Interviewer: The target is kynureninase from Rhodobacterales, with this sequence: MDIWDDIDLGDIRRHSIALSEMFIAEVEALCPMLTLASPRDPSARGSQASFQFEHGYAAMQALIAQGVIGDFRAPDLMRFGFAPLYIGADDVKEAARRLAHVMQNRLWDDSVYQARAAVT

The starting minibinder is: GEYFFFLAFSISDDESYEKFTRAAEKAAEMFLEAYDRKNSRFSDEELRKIFDSFFSKIRKLAKKVLKKGNSRVIVFFAFDIDDDFYDYLQ

Structure prediction before any mutation:
Amino acid sequence: MDIWDDIDLGDIRRHSIALSEMFIAEVEALCPMLTLASPRDPSARGSQASFQFEHGYAAMQALIAQGVIGDFRAPDLMRFGFAPLYIGADDVKEAARRLAHVMQNRLWDDSVYQARAAVT
Amino acid sequence: GEYFFFLAFSISDDESYEKFTRAAEKAAEMFLEAYDRKNSRFSDEELRKIFDSFFSKIRKLAKKVLKKGNSRVIVFFAFDIDDDFYDYLQ
Repeated sequence: MDIWDDIDLGDIRRHSIALSEMFIAEVEALCPMLTLASPRDPSARGSQASFQFEHGYAAMQALIAQGVIGDFRAPDLMRFGFAPLYIGADDVKEAARRLAHVMQNRLWDDSVYQARAAVT
Repeated sequence: GEYFFFLAFSISDDESYEKFTRAAEKAAEMFLEAYDRKNSRFSDEELRKIFDSFFSKIRKLAKKVLKKGNSRVIVFFAFDIDDDFYDYLQ
């Protein structure tokens, strides 16, 4: 409640846009195997960015193991939300570095991630 | 689905770990205030259980990752409650 009382809605939107744009730029520079699946225009994209990868489920599980928690949308989308109140640019850059680590070292290419947890 | 849940947070120490709990509770409260149950298959009680289970899993994962020497856990959720939450209930 109190944090909401002090926030300018225009600043919230600008901050969210800045964070998602930074993440997209960092990920595209570091991870050429990932394809942006969200509109590039921030007004059309909303507060989230998605990347397509053939093995997106495994990649997201490997990324979660590295401490970056996003979401998976079948069949191949890795989805990230940019609610701006509790994260900043440093968090976004670190998340991009960890995603790059997963992709560049093929950490997703591990039998532990290949089967869905269908029996859970 | 029109009922997206957004949660983004950085957890690096005991203070931010406690703040995550408050942020998660506030995000759930705001979602429930906006949620139109006539267009969803989940009751208020089911939604609270889903949020409790989800936040418990996030907290457990954060603790595990931080114990392995990572300096922080960073959460970037944006998902459709009606379409995506099944996987988190499994």

Designer: Every structure and binding outcome here is a computed estimate rather than a measurement.

Interviewer: Say we engineer F76H into the binder. Gain, loss, or no real change in binding?

Designer: A predicted loss. Phe76, on the binder's second strand, nestles among the target's Val68, Phe80, Phe82, Ile87, Val92 and Ala95. Histidine keeps the backbone hydrogen bonds to target Ile69 and Gly81, but within that hydrophobic pocket it reaches only the phenylalanines. A smaller, polar ring probably fills the space poorly.

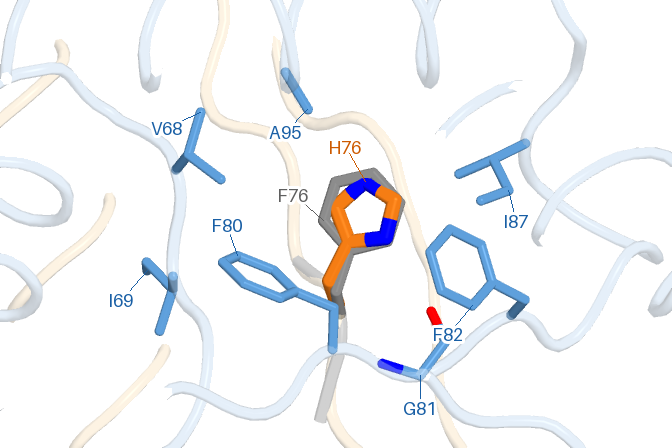
F76H, with the old side chain gray, the new one orange, and target residues including Phe80 and Phe82 blue. These views use one predicted model apiece and draw its polar contacts as dashes; the text follows the consensus of the predictions, so the two can differ.

Interviewer: I'd welcome your opinion on whether D84A pushes affinity up or down.

Designer: Neither direction, the prediction suggests. Alanine in the binder's third helix gives up salt bridges to target Arg73 and Arg79, but also removes a negative charge near target Asp71. Binder Asp83 picks up Arg79, so the effects may cancel. The starting design remains the running best.

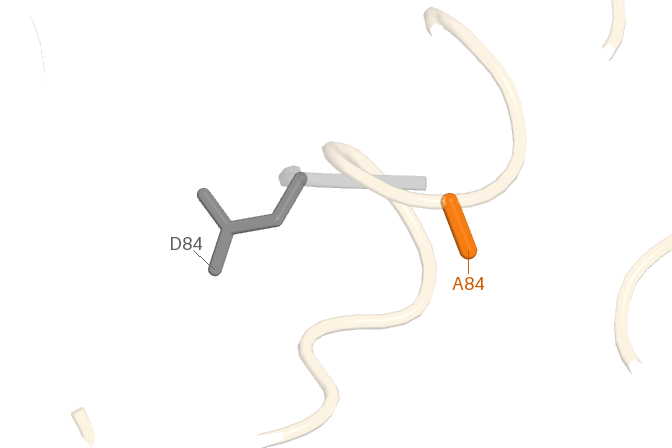
D84A, with the old binder laid onto the new pose.

Interviewer: What's the likely effect of S71V with D80T?

Designer: Likely a large loss in predicted binding. Both are binder loop positions with only marginal contacts, Ser71 near target Arg98 and Asp80 near target Arg73 and Arg79. The variant cannot be placed reliably on the target. Those faint contacts don't explain why, and neither substitution can be blamed alone.

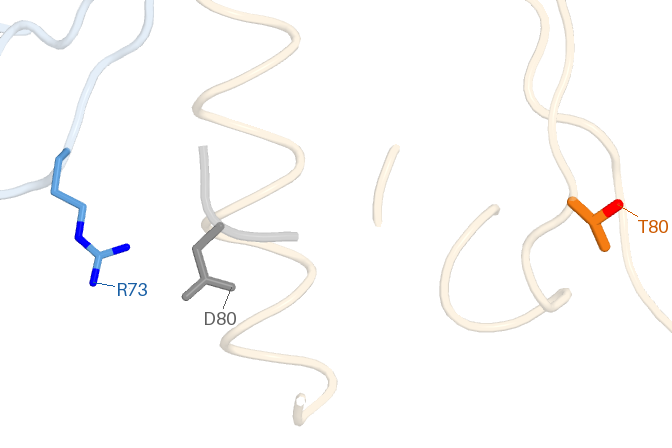
D80T near target Arg73, with the variant laid onto the earlier pose.

Interviewer: Suppose we put in F76D. Gain, loss, or no real change?

Designer: A large predicted loss. Where phenylalanine fills the target's hydrophobic pocket, aspartate leaves the design without a dependable binding arrangement. Burying a short, charged side chain there would presumably cost it its surrounding water with little in return.

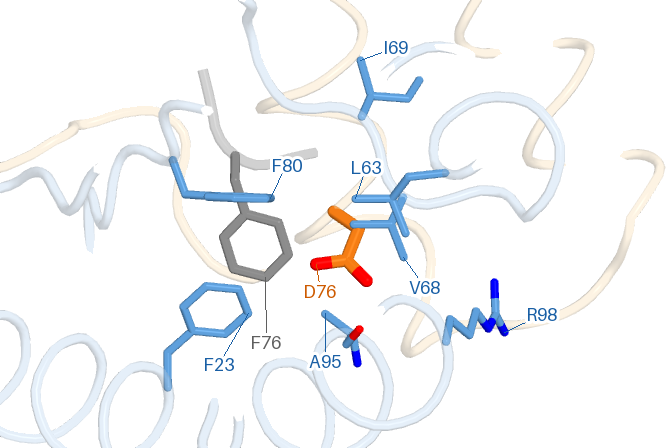
F76D laid onto the earlier pose, among target residues including Val68, Phe80 and Ala95.

Interviewer: Does F79Q move affinity up or down?

Designer: Neither, as modelled. Both side chains at this second-strand position only skim target Asp71 and Arg79. Binder Asp80 gains salt bridges to target Arg73 and Arg79, while binder Asp83 loses Arg73 and binder Phe77 leaves Asp71. It looks like an even trade, and the substitution isn't kept.

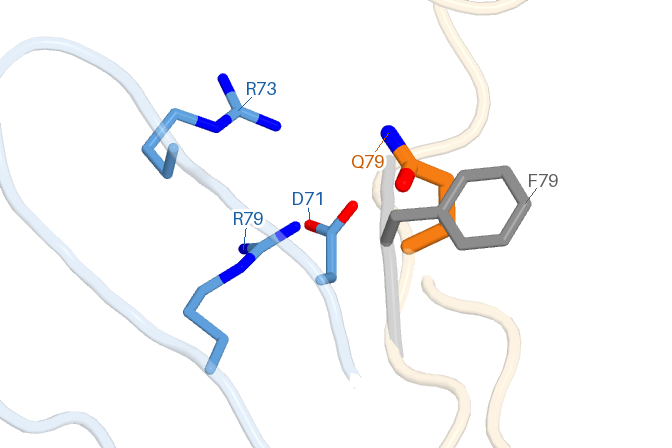
F79Q beside target Asp71, Arg73 and Arg79.

Interviewer: What should we expect from R72F?

Designer: A large loss in computed binding. Arg72, in a binder loop, forms a salt bridge with target Asp91, lies against Glu94 and makes a backbone hydrogen bond to Arg98. With phenylalanine, no convincing complex emerges. The positive charge probably suits this acidic patch despite the nearby target arginine.

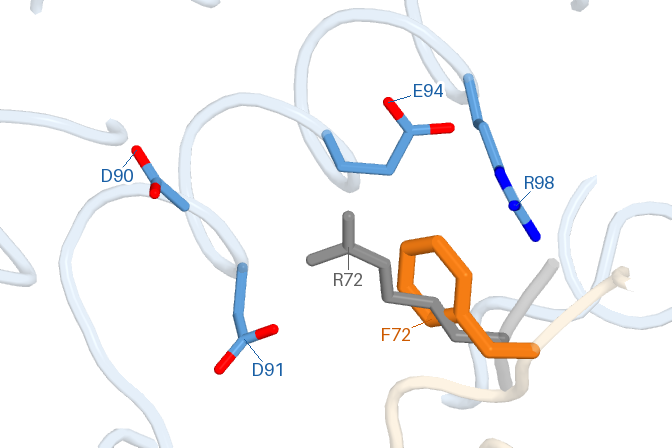
R72F with target Asp90, Asp91, Glu94 and Arg98.

Interviewer: Say we combine A8R and F76S. Gain, loss, or no real change?

Designer: A loss, by prediction. On the binder's first strand, Arg8 gives up alanine's contact with target Ala83 but adds a salt bridge to Asp91 and a backbone hydrogen bond to Tyr86. Binder Ser76 keeps the strand pairing yet vacates the hydrophobic pocket. That may outweigh the new bonds, though neither substitution is tested alone.

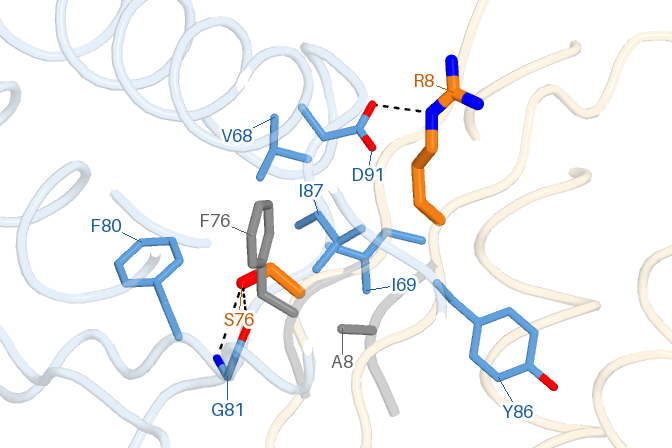
F76S and A8R, with target residues including Phe80, Tyr86 and Asp91.

Interviewer: Would F77G together with D80N push affinity up or down?

Designer: Up, in the prediction, and this design becomes the running best. Binder Phe77 rests against target Asp71, whereas glycine merely grazes target Gly81. Binder Asn80 lacks even the aspartate's slight contact with target Arg73 and Arg79. The contacts don't explain the gain. Removing the ring might relieve crowding, but the credit belongs to the pair.

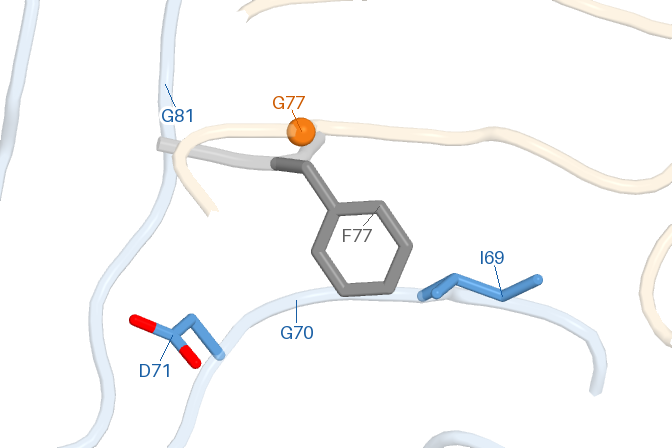
F77G with target Ile69, Gly70, Asp71 and Gly81.

Interviewer: What's the likely effect of adding I58K?

Designer: A gain in predicted binding. Ile58, in the binder's second helix, offers a hydrophobic contact to target Ile69. Lysine forms a salt bridge with target Asp71 and a hydrogen bond to the backbone of Gly70. Its long, positively charged side chain seems well suited to reaching that acid, and it joins the running best.

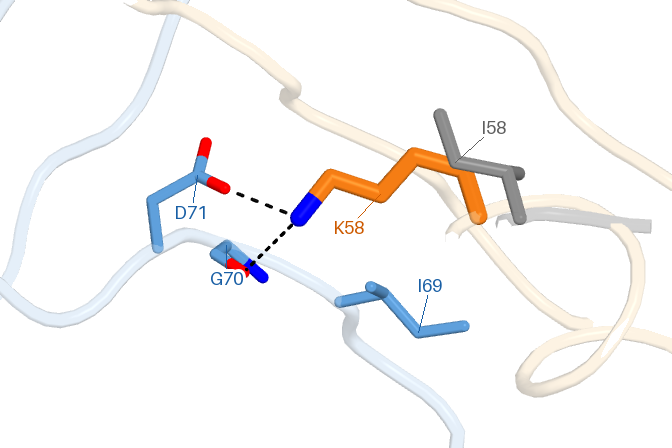
I58K near target Ile69, Gly70 and Asp71, with the old binder laid onto the new pose.

Interviewer: Say we introduce D84L. Gain, loss, or no real change?

Designer: A modelled loss. Leucine abandons the aspartate's salt bridges to target Arg73 and Arg79 and finds no lasting contact, while binder Lys58 loses its bond to target Gly70. Alanine gives up the same bridges harmlessly in the starting design, so leucine's greasy bulk or the changed surroundings may matter.

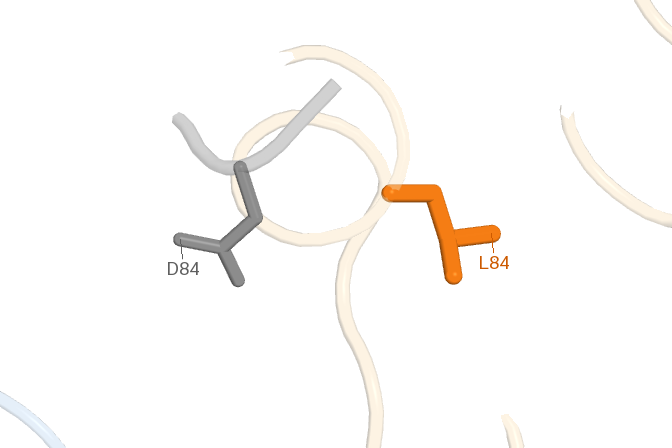
D84L, with the old binder laid onto the new pose.

Interviewer: I'd welcome your view on G77Y. Is affinity pushed up or down?

Designer: Down, as computed. Glycine only brushes the target, while tyrosine leans on target Ile69. However, binder Phe4 loses contact with target Arg79, and binder Val73 with target Gly67. A large ring here may disturb how the neighbouring segments sit, so glycine stays.

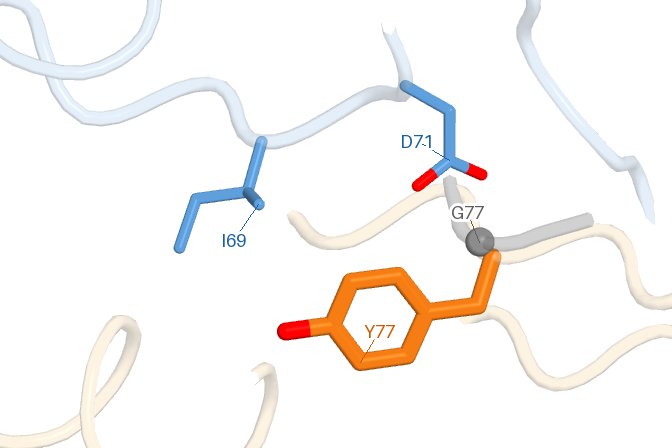
G77Y beside target Ile69 and Asp71.

Interviewer: What is V65T likely to do?

Designer: Cause a large predicted loss. Val65, in the binder's second helix, touches target Ile64, and the threonine variant has no trustworthy placement. Exchanging a methyl for a hydroxyl could spoil a hydrophobic contact, although that hardly accounts for so severe a result.

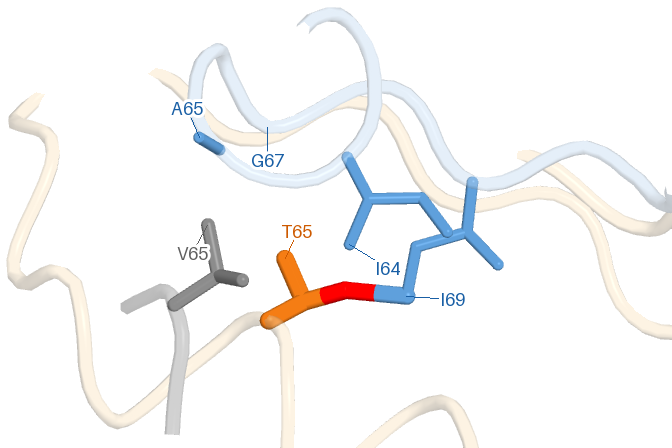
V65T with target Ile64, Ala65, Gly67 and Ile69.

Interviewer: Suppose we engineer in F6W and F76Y. Gain, loss, or no real change?

Designer: A large loss is predicted. On the binder's first strand, Trp6 trades contacts with target Ser47 and Gln48 for Ala83. Binder Tyr76 hydrogen-bonds to the backbone of target Asp91, but loses the contact with Val92 and the backbone pairing with Gly81. The pocket may accommodate a hydroxyl poorly, though the tryptophan could also be responsible.

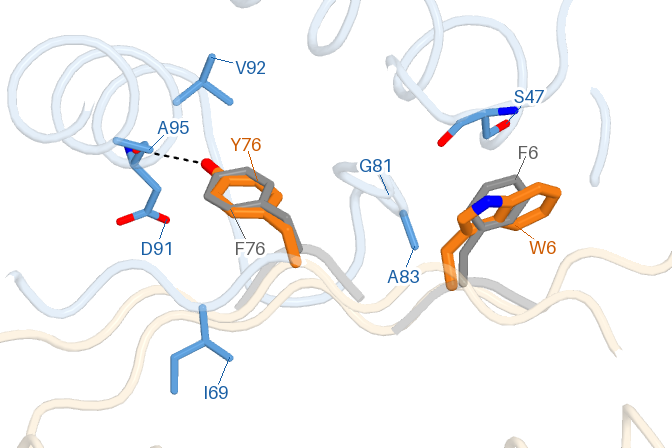
F76Y and F6W, with target residues including Ser47, Gly81, Ala83 and Asp91.

Interviewer: Does A78N send affinity up or down?

Designer: Down, according to the prediction. Asparagine keeps this second-strand position's contacts with target Asp71 and Arg79 and adds a hydrogen bond to Arg73. However, binder Phe76 loses its backbone bond to target Gly81, and binder Phe4 parts from Arg79. The larger side chain may pull the strand pairing out of line.

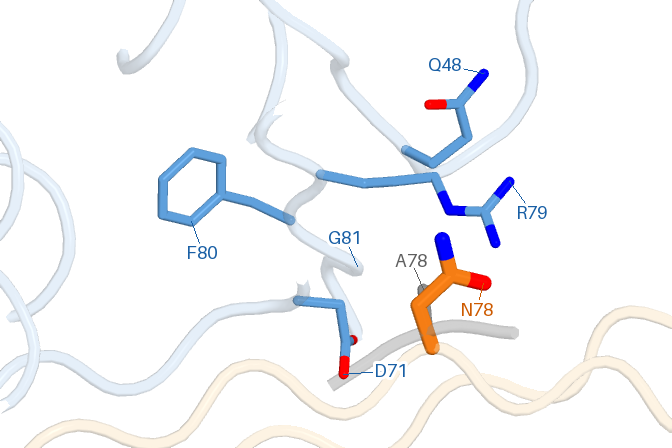
A78N with target residues including Asp71, Arg79 and Gly81.

Interviewer: What's the likely effect of R72I?

Designer: A large loss in expected binding. In the running best, binder Arg72 bridges to both target Asp90 and Asp91. Isoleucine can pair with neither, and how the variant would sit is left uncertain. As with phenylalanine, a hydrophobic side chain seems a poor replacement for the charge.

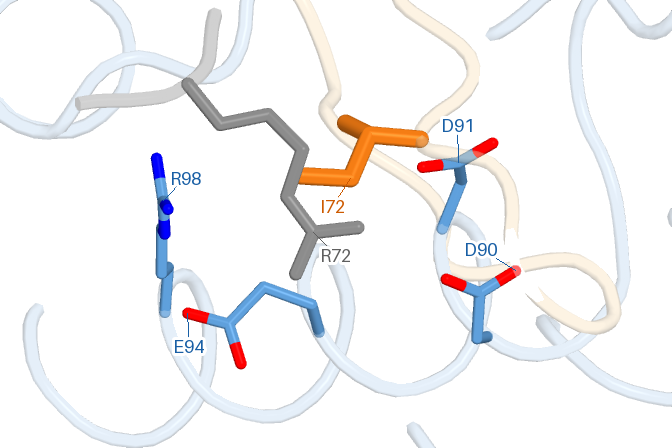
R72I laid onto the earlier pose, near target Asp90, Asp91, Glu94 and Arg98.

Interviewer: Say we make L61Q. Gain, loss, or no real change?

Designer: A predicted gain, and the substitution is kept. Glutamine in the binder's second helix lies against target Ile64 and Ile69, just as leucine does. Target Arg73 gains a contact with binder Asp83 and loses a salt bridge with binder Asp87. These shifts offer no clear reason for the improvement.

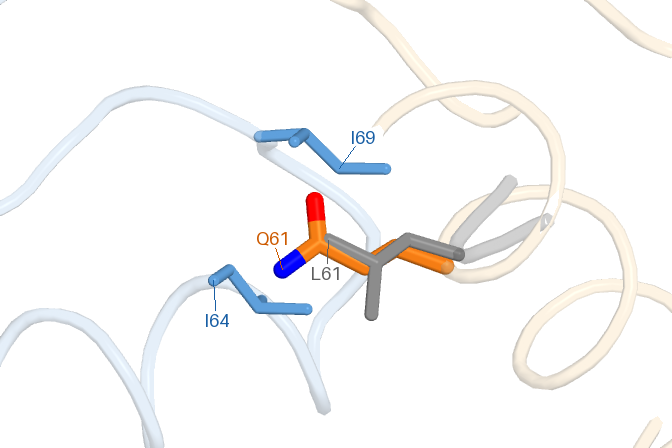
L61Q against target Ile64 and Ile69.

Interviewer: Which design comes out best overall?

Designer: The one carrying I58K, L61Q, F77G and D80N, which is predicted to bind far better than the start, with a confidently modelled interface. Its sequence is: GEYFFFLAFSISDDESYEKFTRAAEKAAEMFLEAYDRKNSRFSDEELRKIFDSFFSKKRKQAKKVLKKGNSRVIVFGAFNIDDDFYDYLQ

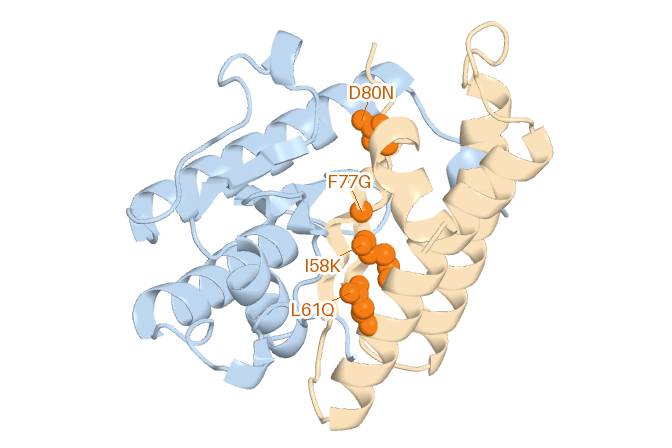
The whole final complex, with the target pale blue, the binder pale orange, and side chains that differ from the start as orange spheres.

Interviewer: What does this target want from a binder?

Designer: The predictions favor a binder strand whose Ile74 and Phe76 pair with the backbone of target Gly67, Ile69 and Gly81, with the phenylalanine filling the hydrophobic pocket. They also favor positive charges facing the target's acids: binder Arg72 at Asp90 and Asp91, and binder Lys58 at Asp71. On the binder's second helix, they prefer valine at 65 and glutamine at 61. Small residues seem to suit binder positions 77 and 78, though the glycine's gain comes together with Asn80.

They argue against polar or charged replacements for binder Phe76, hydrophobic ones for Arg72, threonine at 65, leucine at 84, and added bulk at 77 or 78. A new hydrogen bond or salt bridge seems a poor bargain when pocket contacts or strand pairing are lost along the way.